# Nanobody recognition of a helical site on a small metal-binding protein

The target was a small metal-binding protein from Nitrosomonadaceae, and the binder was a 112-residue nanobody (VHH). The structures and outcomes below are in silico predictions, based on a model's assessment of the interface rather than on measurement.

Target sequence: MKKPFSCSFIAFAFLAGCSTMDYATDEHEDKALQELGLAVRNAENEDAGGVIAHTEKAKKHLIEENHEHPYTQPFISIYGQFPKAEHDMETFEEMDKAIGEAKKGNFTRAAEAARRASVHLKQKAWSK

Starting nanobody: EVQLVESGGGLVQAGGSLRLSCVASGIIPSDAYLAWYRQPPGNERDWVATIYDGVAVYADSVKGRFTVSRDNAKNTLYLQMNSLEPEDTATYYCWDYDNKIWGQGTLVTVSS

Computed backbone of the complex, before any changes:
């Protein structure tokens, strides 16, 4: 029961990379989304330690994904539009904001930043 | 199963406004990831905006002009489009990330 739309958008050119093209939606991305969800719940409970710990775990997963399956470096996007890299950068920026706001006790802002990180991460998975 | 139906498209002059609606036929959780995409004539489908649990992010090209919102009681996703430009001409689709379904689209044409 798998309909990986991802294989289609590459014109299904028999690249073994169909599996590789799913990496952003694979183990590390799914775990990062899960950890960001836990960060949001901890912010709602005003638990700064929980926000920080779960957001750092999400960061680790995404750093590992980028090392294992580099699609672009985060700073490479000069003349080609690279929406995946832009969403990846925004994900990390929002995770850092979530951690910073949690350290200040600004749990509404921390939760909103963690949610924005989740949206960017989700959109990274659906970007070229 | 869930189906998505977009409406509200049409012809509008540059600088004008439109509001698009996407009505779901089934229950979509309040914390679902939902998006608007658009496909300009002869081009790829482009991301416009995504909303999750009351928080939205936008493509740079529409930031400040477009607003996505959701009415959970009406099971409807909205896209308010202001200061429309000819480059906004496209078929607009709503997308449900979790159910992996697209609507059929609604055409927006912005004339100079």
């Amino acid at each position: 029961m798998k309909k990986p739309f991802s294989c289609s958008f590459i014109a299904f050119a028999f690249l073994a990379g169909c599996s590789t093209m799913d990496y952003a939606t694979d183990e590390h991305e799914d775990k990062a989304l899960q950890e960001l969800g836990l960060a949001v719940r901890n912010a709602e409970n005003e638990d700064a330690g929980g926000v920080i710990a779960h957001t750092e775990k999400a960061k680790k997963h995404l750093i590992e994904e980028n090392h294992e399956h580099p699609y672009t470096q985060p700073f490479i996007s000069i003349y080609g539009q690279f929406p995946k890299a832009e969403h990846d950068m925004e994900t990390f920026e929002e995770m850092d904001k979530a951690i910073g706001e949690a350290k200040k006790g600004n749990f509404t802002r921390a939760a909103e930043a963690a949610r924005r990180a989740s949206v960017h991460l989700k959109q990274k998975a659906w970007s070229k | 199963e869930v189906q998505l139906v977009e409406s509200g498209g049409g012809l509008v002059q540059a600088g004008g406004s439109l509001r698009l609606s996407c009505v779901a036929s089934g229950i979509i959780p309040s914390d679902a990831y939902l998006a608007w995409y658009r496909q300009p004539p002869g081009n790829e489908r482009d991301w416009v905006a995504t909303i999750y649990d009351g928080v939205a992010v936008y493509a740079d090209s529409v930031k400040g002009r477009f607003t996505v919102s959701r009415d959970n009681a009406k099971n409807t996703l909205y896209l308010q489009m202001n200061s429309l430009e000819p480059e906004d001409t496209a078929t607009y689709y709503c997308w449900d990330y979790d159910n992996k379904i697209w609507g059929q689209g609604t055409l927006v044409t912005v004339s100079s």

Residues are numbered sequentially along each chain, without an antibody numbering scheme. The site centered on a helical stretch of the target from Glu112 to Trp126, where the basic Arg115, Arg116 and Lys122 lay among Ser118, Val119, His120 and Gln123.

The nanobody's Tyr33, in CDR1, rested on target Ser118, Val119 and Lys122. CDR2 covered the stretch from Glu112 to Gln123 with Thr50, Tyr52, Asp53, Val55 and Val57, while Trp95 and Tyr97 in CDR3 met target Trp126. Framework residues Tyr37 and Trp47 hydrogen-bonded to target Gln123. At each step, a script introduced mutations into the baseline, meaning the best design up to that point.

## 1. Y33W+T50H+W95M

This triple mutation was strongly disfavored by the calculation. Binder Tyr33 had covered target Ser118, Val119 and Lys122, Thr50 had touched Val119 and hydrogen-bonded to Gln123, and Trp95 had leaned on Trp126. No reliable binding pose emerged for the variant. Larger side chains at 33 and 50 may have crowded the helix while methionine removed an aromatic contact, but these effects could not be separated.

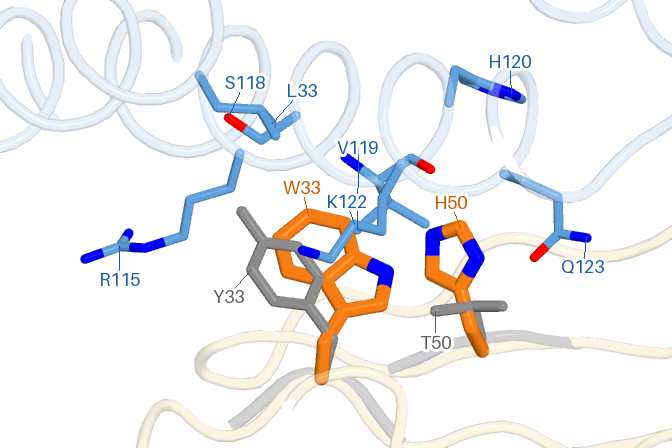
Y33W and T50H overlaid on the baseline pose near target Ser118, Val119, Lys122 and Gln123, with old side chains in gray, new ones in orange and target residues in blue. Throughout, dashed lines are the polar contacts of just the one model drawn; the text follows the consensus of the predictions, so the two can differ.

## 2. Y33F+Y52Q+V55L

Together, these mutations ranked far lower than the baseline. In CDR2, Tyr52 had lain against target Arg115, Ser118 and Val119, and Val55 against Glu112, Arg115 and Arg116. The variant lost the ring at 52, gained bulk at 55 and shed the hydroxyl at 33. The model could not place it with confidence, and no single mutation could be blamed.

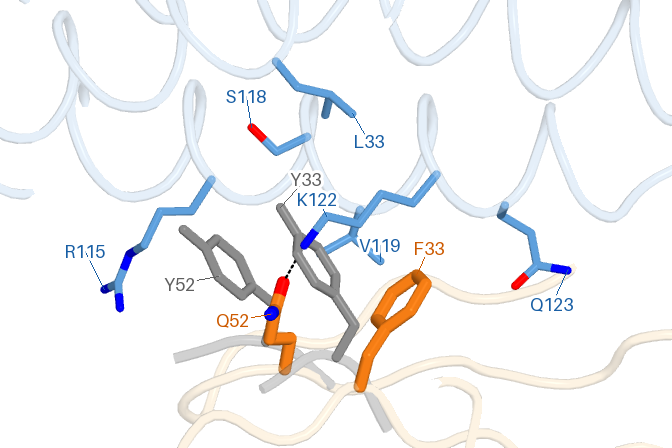
Y33F and Y52Q beside target Arg115, Ser118, Val119 and Lys122.

## 3. V55D

V55D was predicted to diminish binding sharply. An acid might seem suited to target Arg115 and Arg116, but the binder's valine had also touched Glu112, and the aspartate variant had no dependable pose. Repulsion from that glutamate, or the cost of stripping water from a carboxylate, may have outweighed any attraction.

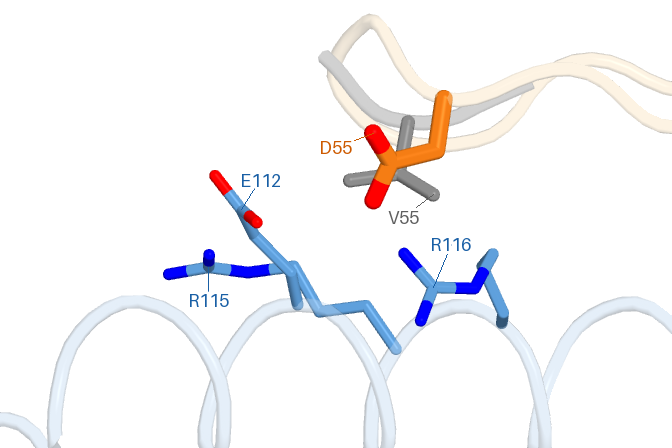
V55D among target Glu112, Arg115 and Arg116.

## 4. Y52E

The calculation heavily disfavored Y52E. Glutamate could in principle pair with target Arg115, but it lacked the broad face that the binder's tyrosine had spread across Arg115, Ser118 and Val119. The pose became uncertain, suggesting that opposite charge was no substitute for that packing.

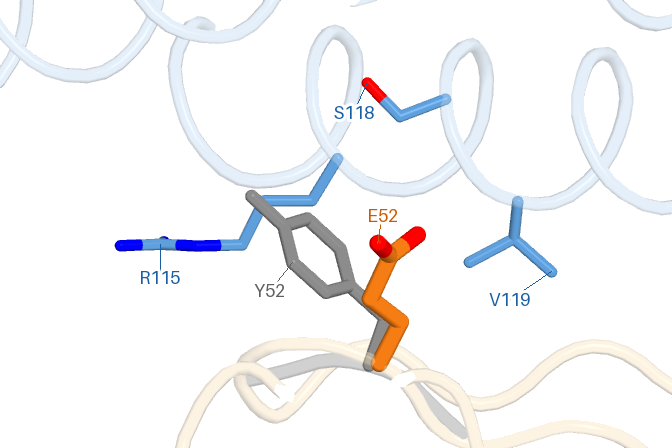
Y52E overlaid on the baseline pose, with target Arg115, Ser118 and Val119.

## 5. Y52L

Y52L also ranked far lower. Leucine kept this CDR2 position hydrophobic, in keeping with target Val119, yet no convincing complex was found. A shorter, branched side chain probably could not reproduce the flat contact that tyrosine had made along Arg115 and Ser118.

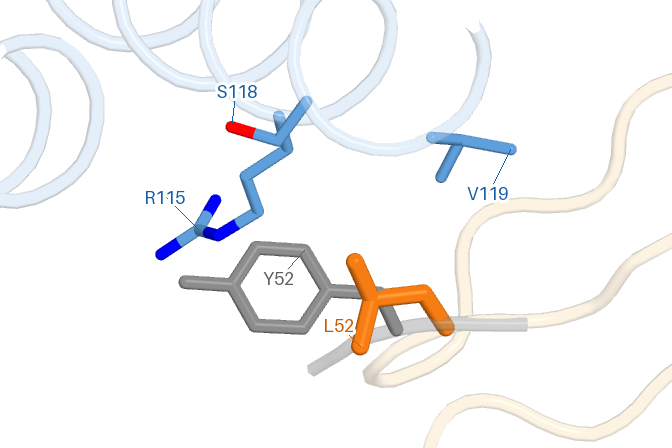
Y52L next to target Arg115, Ser118 and Val119.

## 6. Y52M

Y52M was predicted to be severely damaging. Methionine offered more reach and flexibility than leucine, but again the binding mode was unresolved. Both results pointed toward a preference for a ring, which can lie against an arginine's guanidinium group as well as against nonpolar atoms. The starting design remained the baseline.

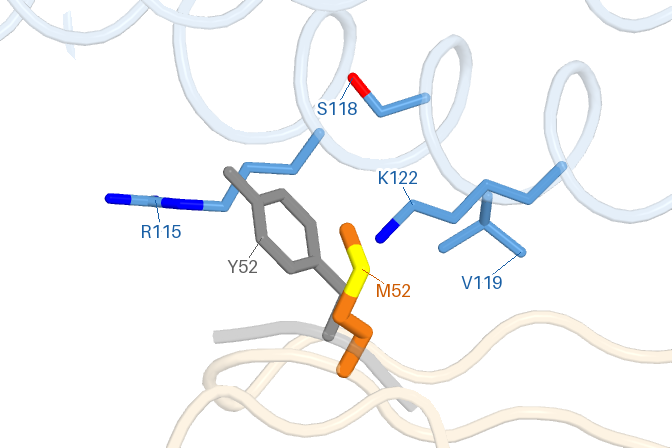
Y52M with target Arg115, Ser118, Val119 and Lys122.

## 7. D98G+K100E

This CDR3 pair was predicted to improve binding and became the new baseline. Binder Asp98 had only grazed target Lys122, and Gly98 made no persistent contact. Lys100 had lacked a stable partner, whereas Glu100 settled against target Trp126. That added contact, presumably involving glutamate's methylene groups, was a plausible source of the gain, although neither mutation was tested alone.

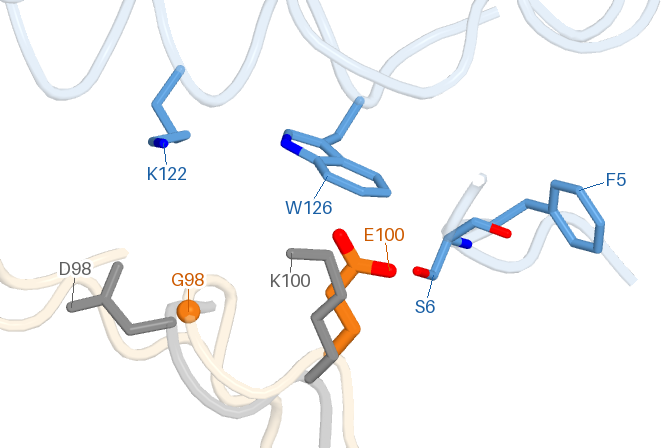
K100E and D98G with target Phe5, Ser6, Lys122 and Trp126.

## 8. Y33N+Y52N

The double asparagine variant ranked far below the new baseline. It replaced both binder rings around target Ser118 and Val119 with short polar amides, and it could not be positioned reliably. Much of the nonpolar cover for Val119 was probably lost, though each position's share was unknown.

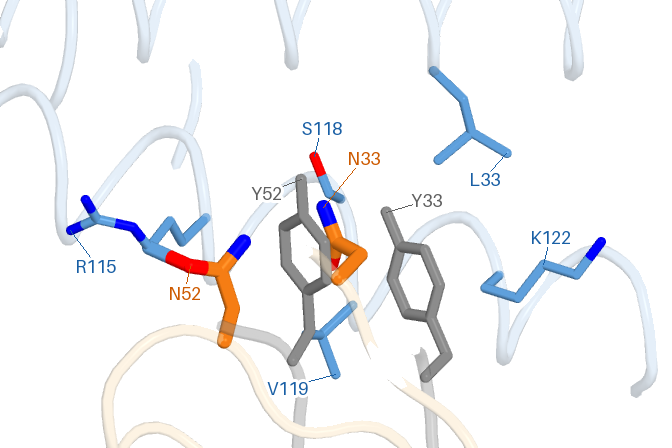
Y52N and Y33N near target Arg115, Ser118, Val119 and Lys122.

## 9. Y52H

Y52H was predicted to impair binding. Where tyrosine had spanned target Arg115, Ser118 and Val119, histidine merely brushed Val119, and the nanobody shifted. Binder Asp53 lost its salt bridge to Arg115, and Trp95 left Trp126.

In the new pose, binder Tyr33 reached target Trp126 and binder Lys63 paired with target Glu90, although binder Asp60 also approached that like charge. The penalty was milder than for the earlier replacements at 52, but the smaller, more polar ring apparently could not hold CDR2 in place.

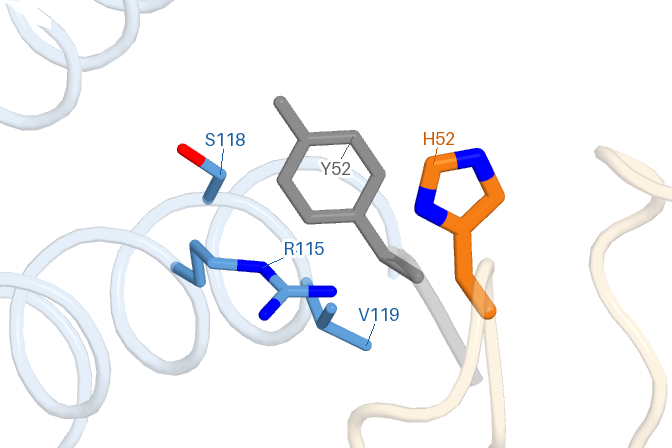
Y52H beside target Arg115, Ser118 and Val119.

## 10. T50F+Y97D

These two mutations were strongly disfavored. Binder Thr50 and Tyr97 had both hydrogen-bonded to target Gln123, and Tyr97 had also rested on Lys122 and Trp126. The variant gave no trustworthy pose. Phenylalanine may have been too bulky at 50, or aspartate too small and polar at 97, but the step did not distinguish between them.

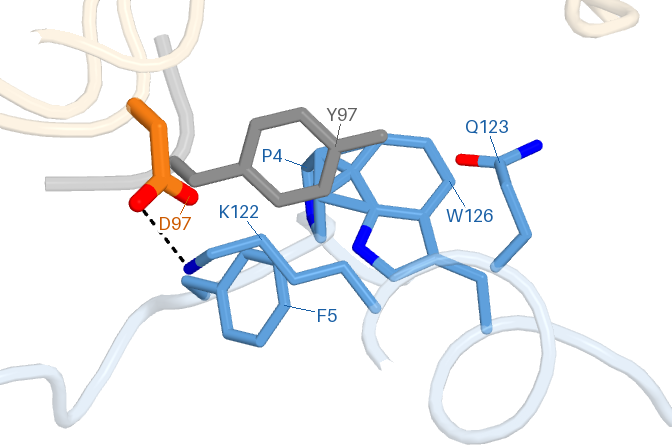
Y97D with target Lys122, Gln123 and Trp126.

## 11. Y33L

Y33L was predicted to diminish binding greatly. The CDR1 leucine contacted target Lys122, Gln123 and Trp126, farther along the helix than the tyrosine's site on Ser118, Val119 and Lys122.

As the pose moved, binder Trp47 met target His120, Thr50 pressed against Gln123, and Tyr52 met Lys122. However, Tyr52 left Ser118, Asp53 no longer lay against Arg115, and Tyr37 lost its hydrogen bond to Gln123. The ring at 33 thus appeared to help set the nanobody's register along the helix.

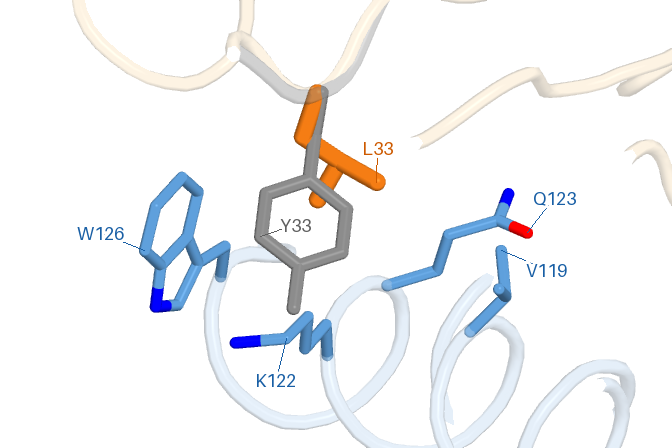
Y33L with target Val119, Lys122, Gln123 and Trp126, the earlier binder being superimposed on the new pose.

## 12. Y33S+Y52F

This combination ranked much lower, and its pose was uncertain. Phenylalanine preserved the binder's ring at 52, but serine removed most of the side chain that had covered target Ser118, Val119 and Lys122. That truncation could have sufficed to explain the result, so the value of the Tyr52 hydroxyl remained unsettled.

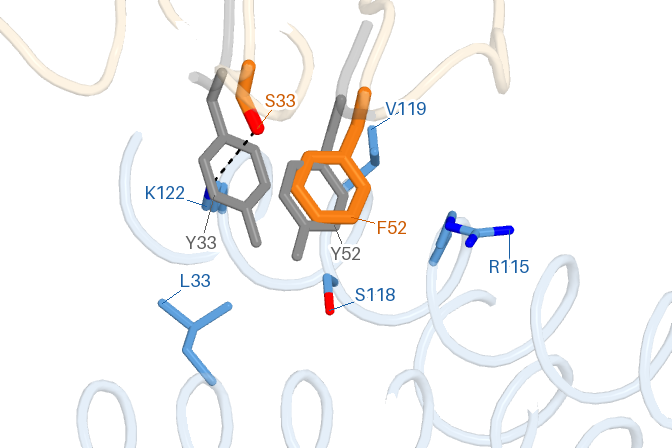
Y52F and Y33S near target Arg115, Ser118, Val119 and Lys122.

## 13. Y33I

Y33I was predicted to be highly damaging. Isoleucine branches close to the backbone and lacks the tyrosine's planar surface, and the model found no secure placement for the variant. Taken with leucine, it suggested that hydrophobicity alone did not satisfy the patch formed by target Ser118, Val119 and Lys122.

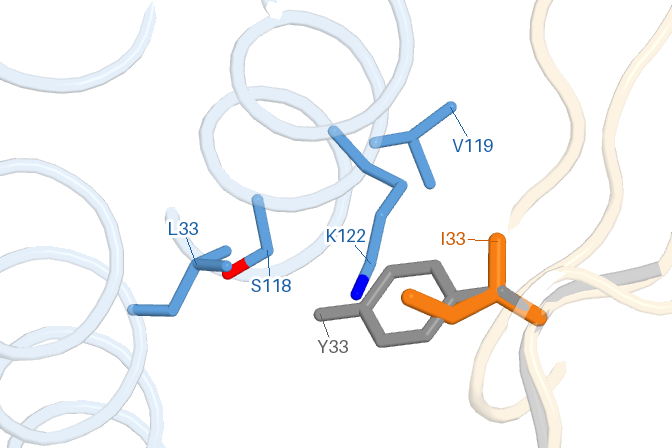
Y33I overlaid on the baseline pose, with target Leu33, Ser118, Val119 and Lys122.

## 14. Y97H

The calculation strongly disfavored Y97H. Histidine retained a ring and hydrogen-bonding capacity in CDR3, yet no well-defined complex resulted. Its smaller, more polar face was probably a poor match for target Trp126 and the aliphatic part of Lys122.

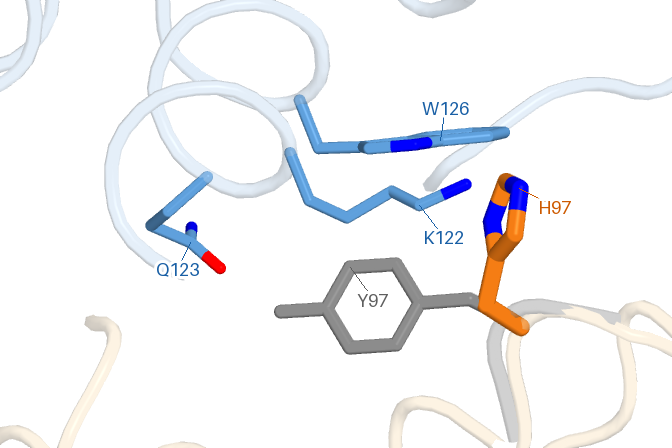
Y97H overlaid on the baseline pose, with target Lys122, Gln123 and Trp126.

## 15. Y52S

Y52S ranked far lower. The binder's serine kept only a marginal contact with target Val119 and none with Arg115 or Ser118. A hydroxyl without the ring beneath it seemed unable to fill the space between CDR2 and the helix. The baseline still carried only D98G+K100E.

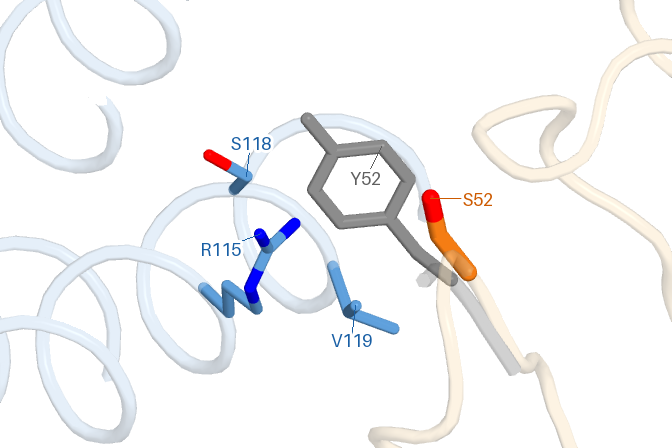
Y52S facing target Arg115, Ser118 and Val119.

## 16. Y97F

Y97F was predicted to boost binding and was carried forward. The binder's phenylalanine stayed against target Lys122 and Trp126 while giving up the hydrogen bond to Gln123. Alongside the histidine result, this implied that the six-membered ring mattered more than the polar contact. The hydroxyl may have cost more to desolvate than it repaid, although the contacts alone did not explain the gain.

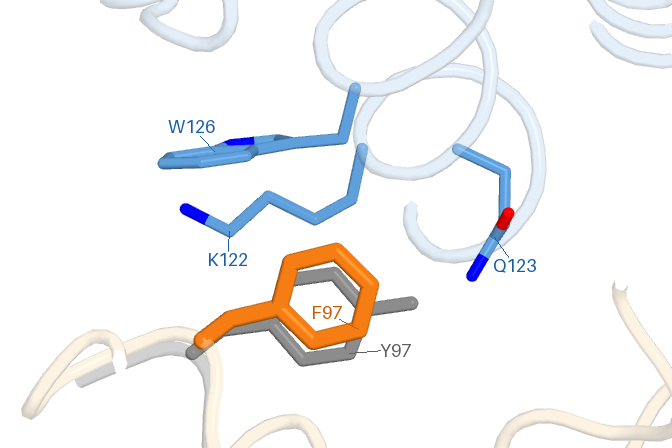
Y97F with target Lys122, Gln123 and Trp126.

## 17. Y33M+Y52E+F97Y

These mutations were predicted to impair binding severely. In a displaced pose, binder Met33 contacted target Lys122 and Gln123, leaving Ser118 and Val119. Glu52 abandoned the tyrosine's site for a salt bridge with Lys122, and the restored Tyr97 hydrogen-bonded to Gln123 and kept Trp126 but lost Lys122.

Elsewhere, binder Trp47 reached target His120, Val55 reached Val119, and Asp60 came near the like-charged Glu90. The links from binder Asp53 to Arg115 and from Tyr37 to Gln123 disappeared. The new salt bridge evidently did not compensate for the disrupted arrangement.

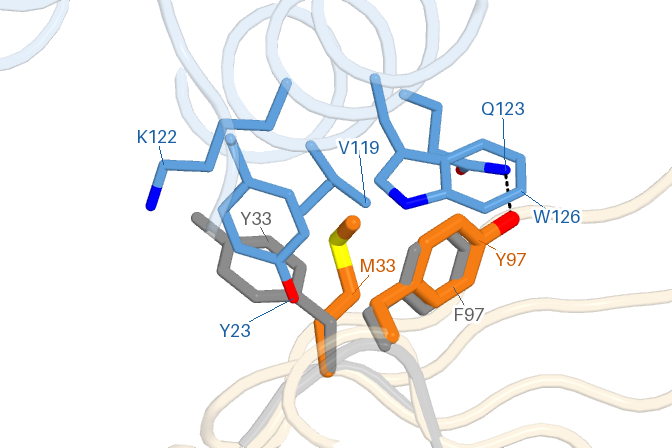
Y33M and F97Y with target Val119, Lys122, Gln123 and Trp126, the earlier binder being superimposed on the new pose.

## 18. Y33F+D53E+G98D

This set was favored by the calculation and became the baseline. Although the pose shifted, binder Phe33 kept the tyrosine's contacts with target Ser118, Val119 and Lys122. Glu53, one methylene longer than aspartate, retained the salt bridge to Arg115 and added one to target Arg41, despite lying near Glu44. The restored Asp98 only skimmed Lys122.

The extra salt bridge was an attractive explanation, but no variant isolated it. The result did show that phenylalanine at 33, also present in step 2, was compatible with a high-ranking design.

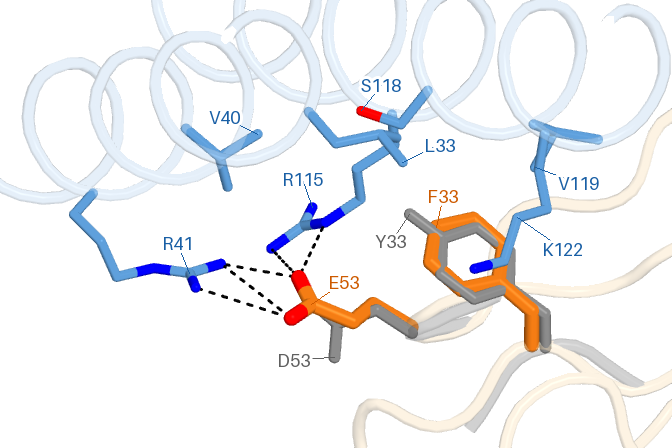
Y33F and D53E with target Arg41, Arg115, Ser118, Val119 and Lys122.

## 19. Y52N+V55Y+F97D

This variant ranked far below the baseline and was discarded. It removed the binder's rings against target Val119 and Trp126, and put a bulky tyrosine where valine had fitted among Glu112, Arg115 and Arg116. No credible pose remained. Loss of the rings was consistent with earlier steps, while the effect of Tyr55 itself was undetermined.

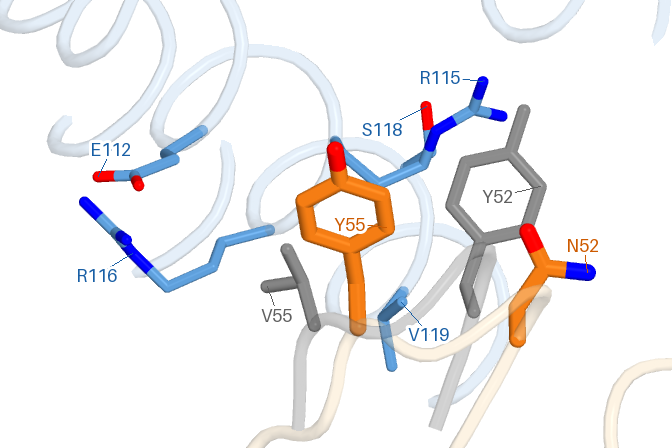
V55Y and Y52N near target Glu112, Arg115, Arg116, Ser118 and Val119.

## The resulting design

The best design came from step 18 and differed from the start by Y33F+D53E+Y97F+K100E, with position 98 back to aspartate. It ranked far higher than the starting nanobody, and its interface was predicted with confidence.

Final nanobody: EVQLVESGGGLVQAGGSLRLSCVASGIIPSDAFLAWYRQPPGNERDWVATIYEGVAVYADSVKGRFTVSRDNAKNTLYLQMNSLEPEDTATYYCWDFDNEIWGQGTLVTVSS

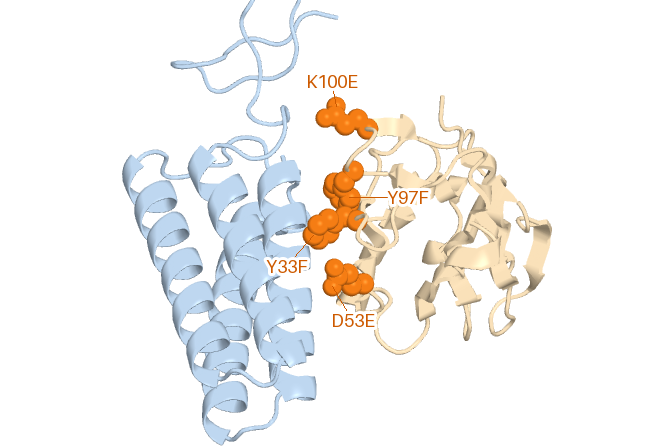
The whole final complex, with the target in pale blue, the binder in pale orange and the side chains that differ from the start as orange spheres.

## What the predictions favored at this site

The predictions favored six-membered aromatic rings at three binder positions: phenylalanine or tyrosine at 33 over target Ser118, Val119 and Lys122; tyrosine at 52 over Arg115, Ser118 and Val119; and phenylalanine at 97 against Lys122 and Trp126.

Around this core, the highest-ranking design placed Glu53 within reach of target Arg41 and Arg115, and Glu100 against Trp126, though both arrived with other mutations. It retained compact valines at 55 and 57 beside target Arg116, Trp95 on Trp126, and Tyr37, Trp47 and Thr50 around Gln123.

The calculation disfavored aliphatic replacements at 33 and 52, small or acidic residues at 52, histidine at 52 or 97, and aspartate at 55. Despite the site's basic character, the predictions favored acids at the edges of the interface, with aromatic and nonpolar packing left intact at its center.